# Fitting a helical minibinder to a bacterial toxin

The site on this toxin from Pseudomonadota mixes greasy side chains with charged ones and with exposed backbone, spread over helices, strands and loops. A binder has to cover the nonpolar surface without crowding it or stranding polar groups away from water.

Target sequence: MTGERLCILRLTSQAEADLEEIWLYGESEWSAAQADRYVDGLMAVLNLLCDMPGIARERMEFRPLVRIHPSGSHLIIYRMEEGGNLDVLRILGGCQNWRRLLEVLE

Starting binder: MKEKIKAAKEMLKFLQEHFEYFKEQYEAIMKSVSGKSEKSQKSIRKKLNKVYEGYERDIRRQKRKLKKLEEEYKKEQ

Modelled complex:
Amino acid sequence: MTGERLCILRLTSQAEADLEEIWLYGESEWSAAQADRYVDGLMAVLNLLCDMPGIARERMEFRPLVRIHPSGSHLIIYRMEEGGNLDVLRILGGCQNWRRLLEVLE
Amino acid sequence: MKEKIKAAKEMLKFLQEHFEYFKEQYEAIMKSVSGKSEKSQKSIRKKLNKVYEGYERDIRRQKRKLKKLEEEYKKEQ
Repeated sequence: MTGERLCILRLTSQAEADLEEIWLYGESEWSAAQADRYVDGLMAVLNLLCDMPGIARERMEFRPLVRIHPSGSHLIIYRMEEGGNLDVLRILGGCQNWRRLLEVLE
Repeated sequence: MKEKIKAAKEMLKFLQEHFEYFKEQYEAIMKSVSGKSEKSQKSIRKKLNKVYEGYERDIRRQKRKLKKLEEEYKKEQ
């Protein structure tokens, strides 16, 4: 490491499914090109979180302990693992009952 | 409709609270990197400004969404 932190972005199977649903919804409602741009925007935010994971507070009321960062119409649910890897647990719609969904995380 | 309005209000409050926390982190991060080169500090600030602008945009969108939902509810009365 040349003075910069190395961060590996990892998505759980649930987060990958969330992204697929987001893409499919965007394609259905607008176009494949607009769905691609929206997902690209989400990925850009995920990379920023890898660089600066502390810009969202750690939510101590959930198990596992998670951080939540809003992006567009969605909430990115993530945590930092030992070693500096960013684990993305879910990408949930802001209109969902996301507090209840997070209360049932392992 | 009432459930949609409640959820939209909770999301707006959530966005506003996270924005205030982010503003605190913005300042803390810029202080922590004050010893780095001016080029490095400018690069970091540029990334933080993108996040800042994202919050502003998301909050404006959520306020418009809530206003539309509330107007729609009044029409159903």

All structures and binding effects here were computed rather than measured, and they may be mistaken.

The binder met the site with helix 1 and helix 2. Each mutant was built on the reference, the best design so far, and compared with it. Residues belong to the binder unless labelled as the target's.

## 1. F22W and R61H

Under F22W with R61H, interaction with the target was predicted to be strongly disfavoured. In helix 1, F22 had rested against target I55, while R61 in helix 2 only grazed target G72 and S73. The mutant gave no reliable pose, so neither swap could be blamed individually. The starting design remained the reference.

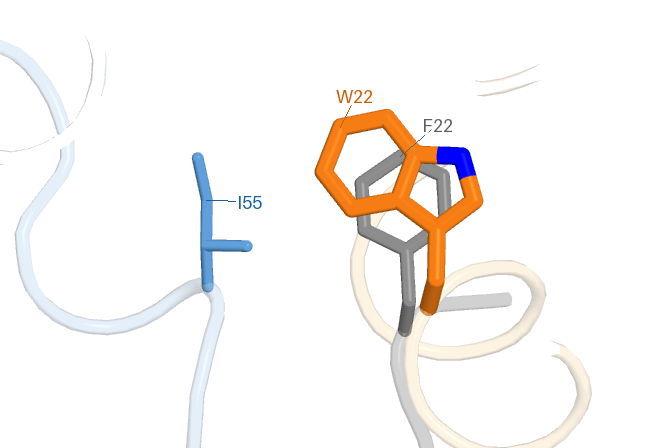
F22W beside target I55, with the old side chain gray, the new one orange and target residues blue. In every panel, a dashed line is a polar contact in that particular model; the text counts only contacts that most of the models share.

## 2. A7L and F14L

The A7L, F14L mutant was predicted to bind more strongly. Both swaps lay in helix 1. A7 had made no lasting contact, whereas L7 reached target loop residues Q96 and N97. L14 kept the ring's partners, target I68, L75 and W98, and E17 gained salt bridges to target R57 and R59. Longer reach at 7 or a more adaptable side chain at 14 may have helped. This became the reference.

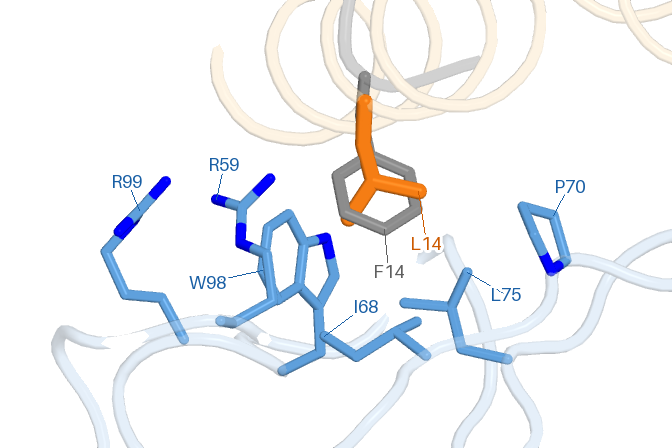
F14L among target R59, I68, P70, L75, W98 and R99.

## 3. E17Q and K65H

With E17Q and K65H, predicted affinity fell sharply. Neutral Q17 could not keep the salt bridges to target R57 and R59, and merely brushed R57. H65, in helix 2, lost a faint contact with target C95, and D58 lost a hydrogen bond to the target's G72 backbone. Removing the charge at 17 was a plausible but unproven cause. Neither swap was kept.

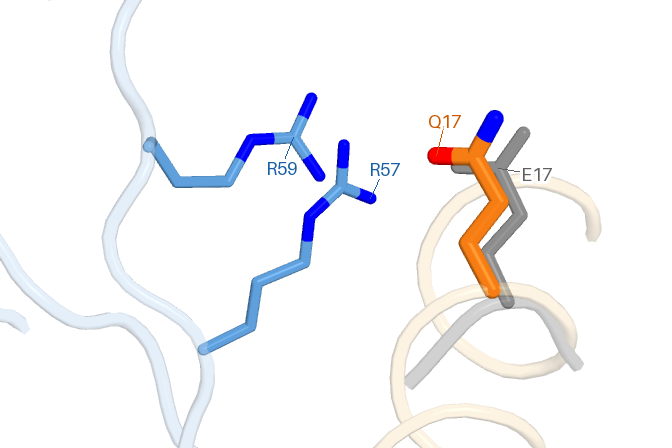
E17Q near target R57 and R59.

## 4. L14Y and V51R

For the binder carrying L14Y and V51R, modelled association was disfavoured relative to the reference. Y14 kept target I68 and L75 but lost W98. In helix 2, R51 gave up valine's contact with target I55, instead meeting target V45 and hydrogen bonding to target H69 and the P70 backbone. The new polar bonds apparently did not repay the lost nonpolar contacts, and the pair was dropped.

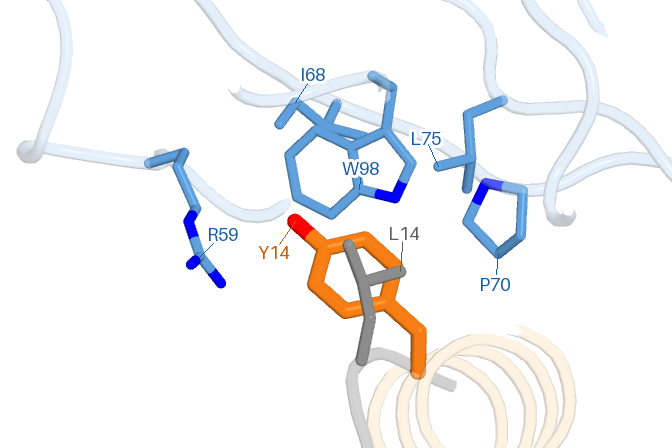
L14Y among target R59, I68, P70, L75 and W98.

## 5. D58E

Under D58E alone, interaction was predicted to be disfavoured. The helix 2 aspartate had hydrogen bonded to the backbone of target G72. Glutamate still touched that glycine but made no such bond, perhaps because the extra methylene misplaced its charge. D58 stayed.

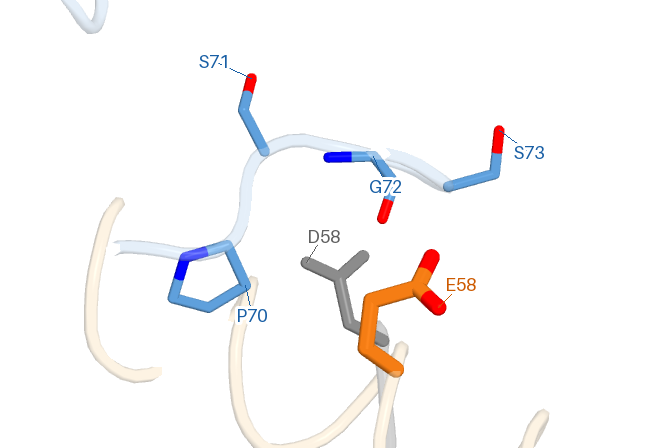
D58E beside target P70, S71, G72 and S73.

## 6. Y21W

The Y21W mutant was expected to bind less strongly. In helix 1, Y21 had lain across target I55, A56 and R57. Tryptophan lost I55, and the bridge from E17 to target R57 also went. The larger indole seemed a poorer fit to this surface, so tyrosine was retained.

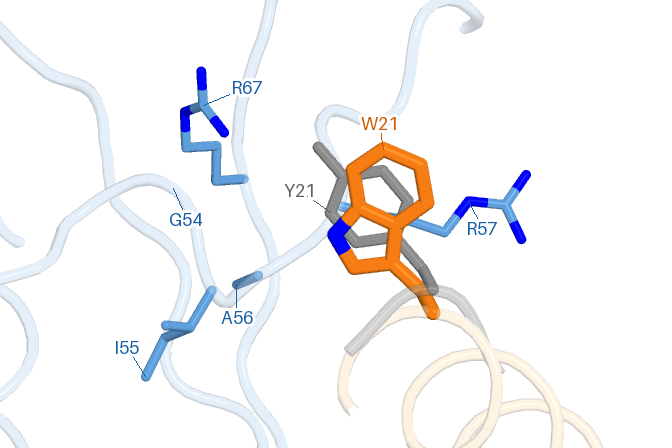
Y21W with target G54, I55, A56, R57 and R67.

## 7. M11L and S40K

With M11L and S40K, affinity was expected to increase. L11 covered target L75 and G94 just as methionine had. In helix 2, S40 had lacked a stable partner, while K40 formed a salt bridge with target E4. Either that charge pairing or the less flexible leucine could have contributed. Both entered the reference.

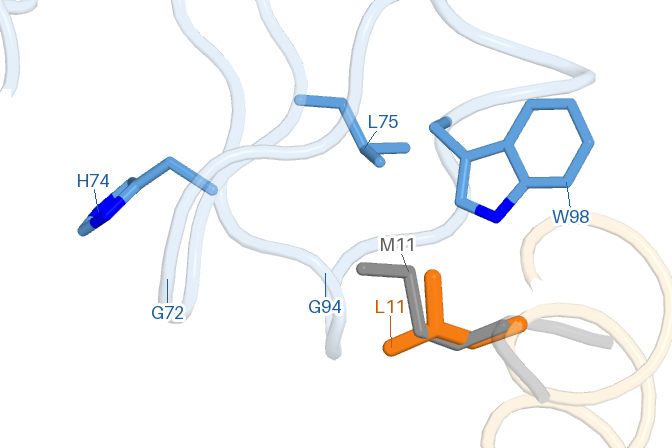
M11L near target G72, H74, L75, G94 and W98.

## 8. L14W and K47W

For the binder carrying L14W and K47W, computed association was heavily disfavoured. L14 had nestled against target I68, L75 and W98, while K47 in helix 2 paired with target D51 and touched target M52. No dependable complex emerged. Crowding or the lost charge might have been responsible, and both swaps were discarded.

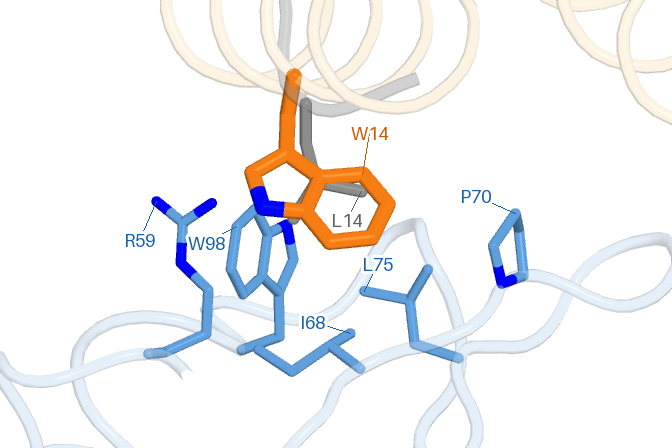
L14W among target R59, I68, P70, L75 and W98.

## 9. E10W and L48Y

Under E10W with L48Y, interaction was predicted to be much weaker. E10 in helix 1 had only skimmed target W98, and L48 in helix 2 had leaned on target M52. The mutant could not be placed with confidence, leaving no contacts to explain the result. The reference stood.

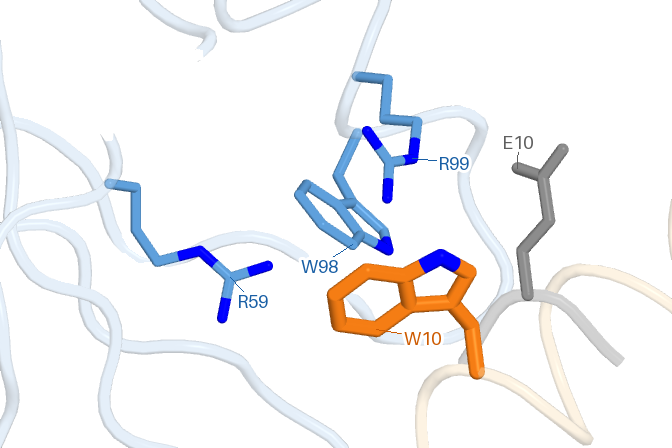
E10W near target R59, W98 and R99.

## 10. H18S

The H18S mutant was predicted to bind more strongly. In helix 1, histidine had touched target R57, R59 and I68, hydrogen bonding to R59 and the I68 backbone. Serine touched only target P70. Elsewhere, L11 lost target L75, L14 lost target I68, and E17 lost its bridge to target R57. These losses did not explain the gain, though the imidazole may have been cramped or costly to bury. S18 joined the reference.

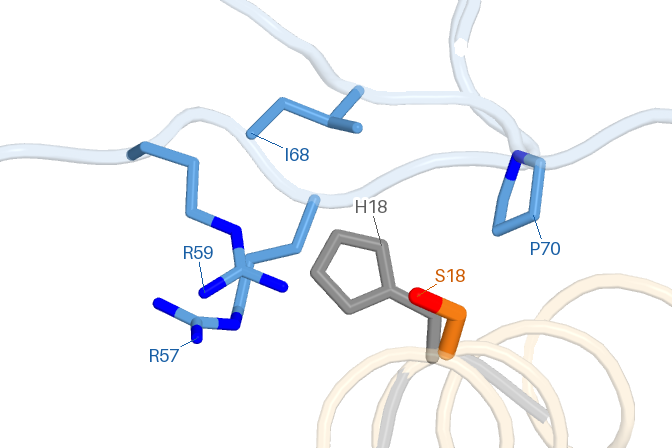
H18S with target R57, R59, I68 and P70.

## 11. E17D and Y21F

With E17D and Y21F, predicted affinity stayed about level. E17 by now only grazed target R59, so the shorter aspartate had little to lose. F21 kept target I55, A56 and R57, suggesting that the ring mattered more than the hydroxyl. The reference was unchanged.

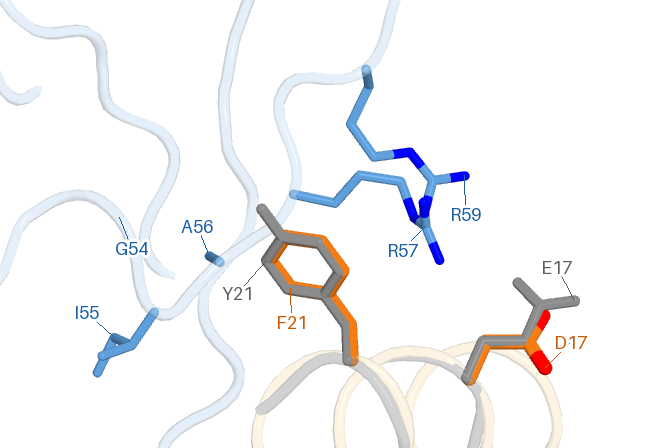
Y21F and E17D with target G54, I55, A56, R57 and R59.

## 12. L7F and K47Y

For the binder carrying L7F and K47Y, modelled association was far less favourable than for the reference. F7 kept target N97 but lost Q96. Y47 traded the salt bridge with target D51 for contacts with target V45, L48 and M52 and a hydrogen bond to target H69. Q25 and Y55 slipped off target I55 and H69, respectively, hinting at a disturbed fit despite E17 regaining its bridges. Neither swap was kept.

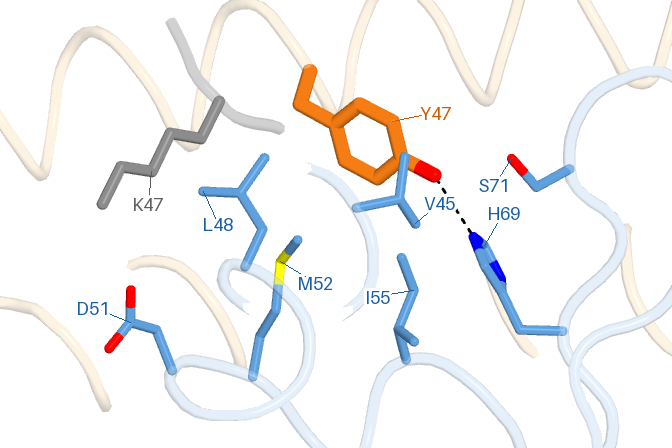
K47Y among target V45, L48, D51, M52, I55, H69 and S71.

## 13. A28K and K65R

Under A28K with K65R, interaction was predicted to be essentially unaffected. Position 28 in helix 1 made no persistent contact before or after, and R65 just reached target C95. Both seemed peripheral, and the reference stood.

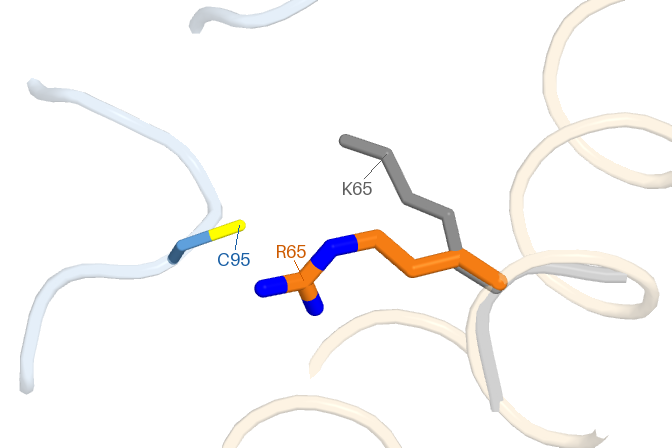
K65R near target C95.

## 14. L7T and L14Y

The L7T, L14Y mutant was expected to bind much less strongly. The shorter T7 left target Q96 and N97 for C95. Y14 kept target W98 but exchanged L75 for R59 and I68, hydrogen bonding to the I68 backbone, while S18 lost target P70. Tyrosine again appeared to sit differently from leucine, though T7 may have shared the cost. Both were dropped.

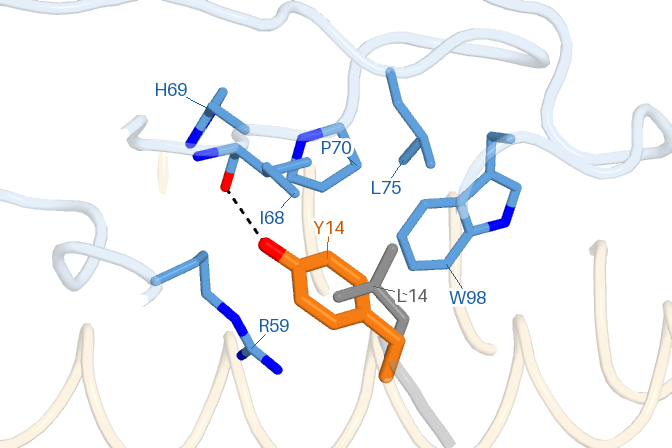
L14Y among target R59, I68, H69, P70, L75 and W98.

## 15. Y21F and I44V

With Y21F and I44V, affinity was expected to stay roughly the same. F21 again matched tyrosine's contacts, and position 44 in helix 2 only brushed target M52 with either side chain. Neither the hydroxyl nor the methyl seemed important. The reference was retained.

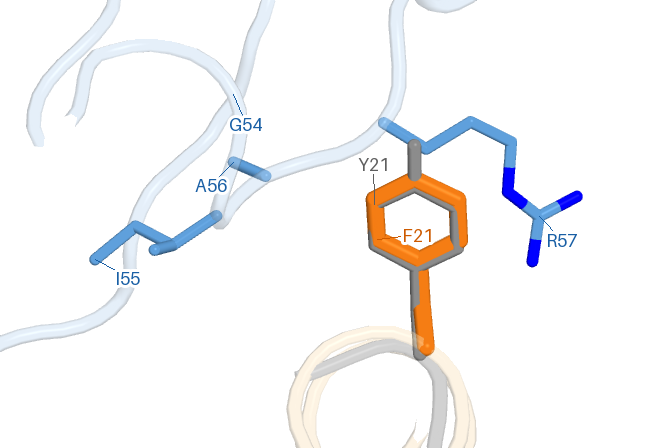
Y21F with target G54, I55, A56 and R57.

## 16. L14A and Y21F

For the binder carrying L14A and Y21F, predicted association was strongly disfavoured. F21 held its usual contacts, but A14 lost target L75 and reached only W98. L7, S18 and D58 also lost interactions. Since Y21F had been tolerated in other pairings, an underfilled space at 14 was the likelier cause. The pair was discarded.

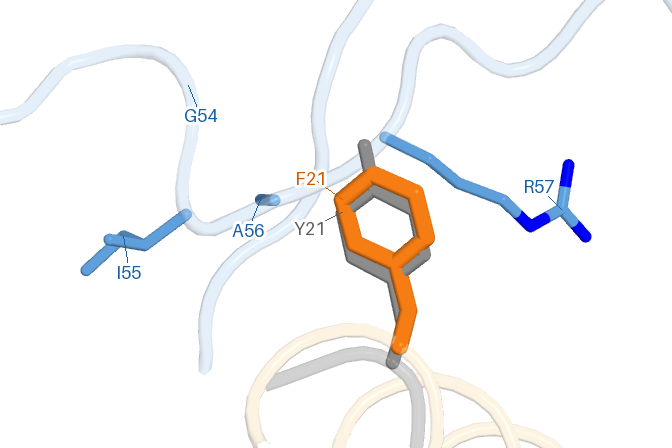
Y21F beside target G54, I55, A56 and R57.

## 17. Q25Y and D58Q

Under Q25Y with D58Q, computed interaction was about unchanged. In helix 1, Y25 extended glutamine's contact with target I55 to M52 and G54. Q58 lost the backbone bond to target G72 and touched target P70 instead. The ring may have offset that loss, or a neutral amide may have been easier to accommodate than glutamate. Neither swap was adopted.

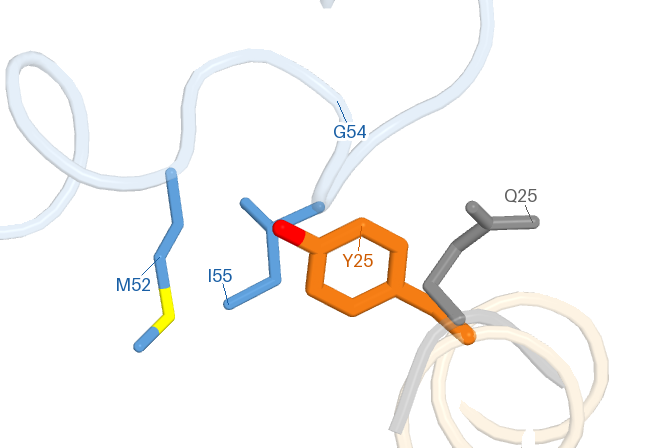
Q25Y with target M52, G54 and I55.

## The resulting design

The best design was the reference from mutant 10, carrying A7L, M11L, F14L, H18S and S40K. It had a confidently modelled interface and was predicted to bind far better than the start.

Final binder: MKEKIKLAKELLKLLQESFEYFKEQYEAIMKSVSGKSEKKQKSIRKKLNKVYEGYERDIRRQKRKLKKLEEEYKKEQ

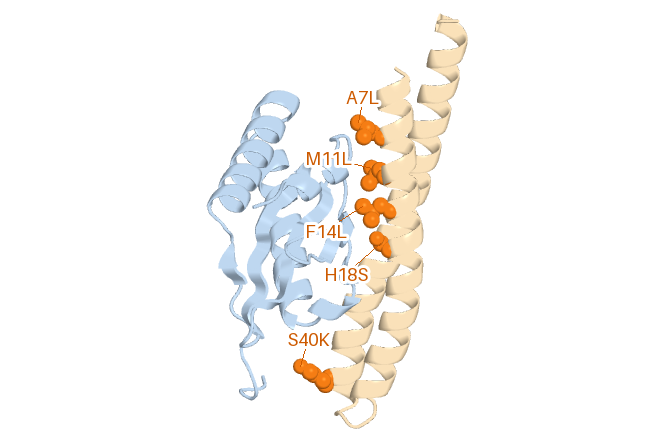
The whole final complex, with the target pale blue, the binder pale orange and side chains that differ from the start as orange spheres.

## What the predictions favoured at this site

Along helix 1, the predictions favoured leucines: L7 against target Q96 and N97, L11 on target G94, and L14 on target L75 and W98. Target P70 was covered by L15 and a small serine at 18. Position 21 suited tyrosine or phenylalanine over target I55 to R57, with F22 and Q25 also on I55 and I29 on target M52.

Along helix 2, they favoured keeping K47 paired with target D51, nonpolar L48 and V51 against the target's L48, M52 and I55, and Y55 on target H69 and P70. Aspartate at 58 suited the target's G72 backbone, although its hydrogen bond was not indispensable. The salt bridges from E17 and K40 did not persist in the final interface.

The clearest things to avoid were tryptophan at 21, glutamate at 58 and histidine in place of serine at 18. Paired swaps also cautioned against tyrosine, tryptophan or alanine at 14, aromatics at 47, and added bulk at 22 or 48. Overall, the predictions favoured side chains that fitted the space over larger ones offering extra contacts.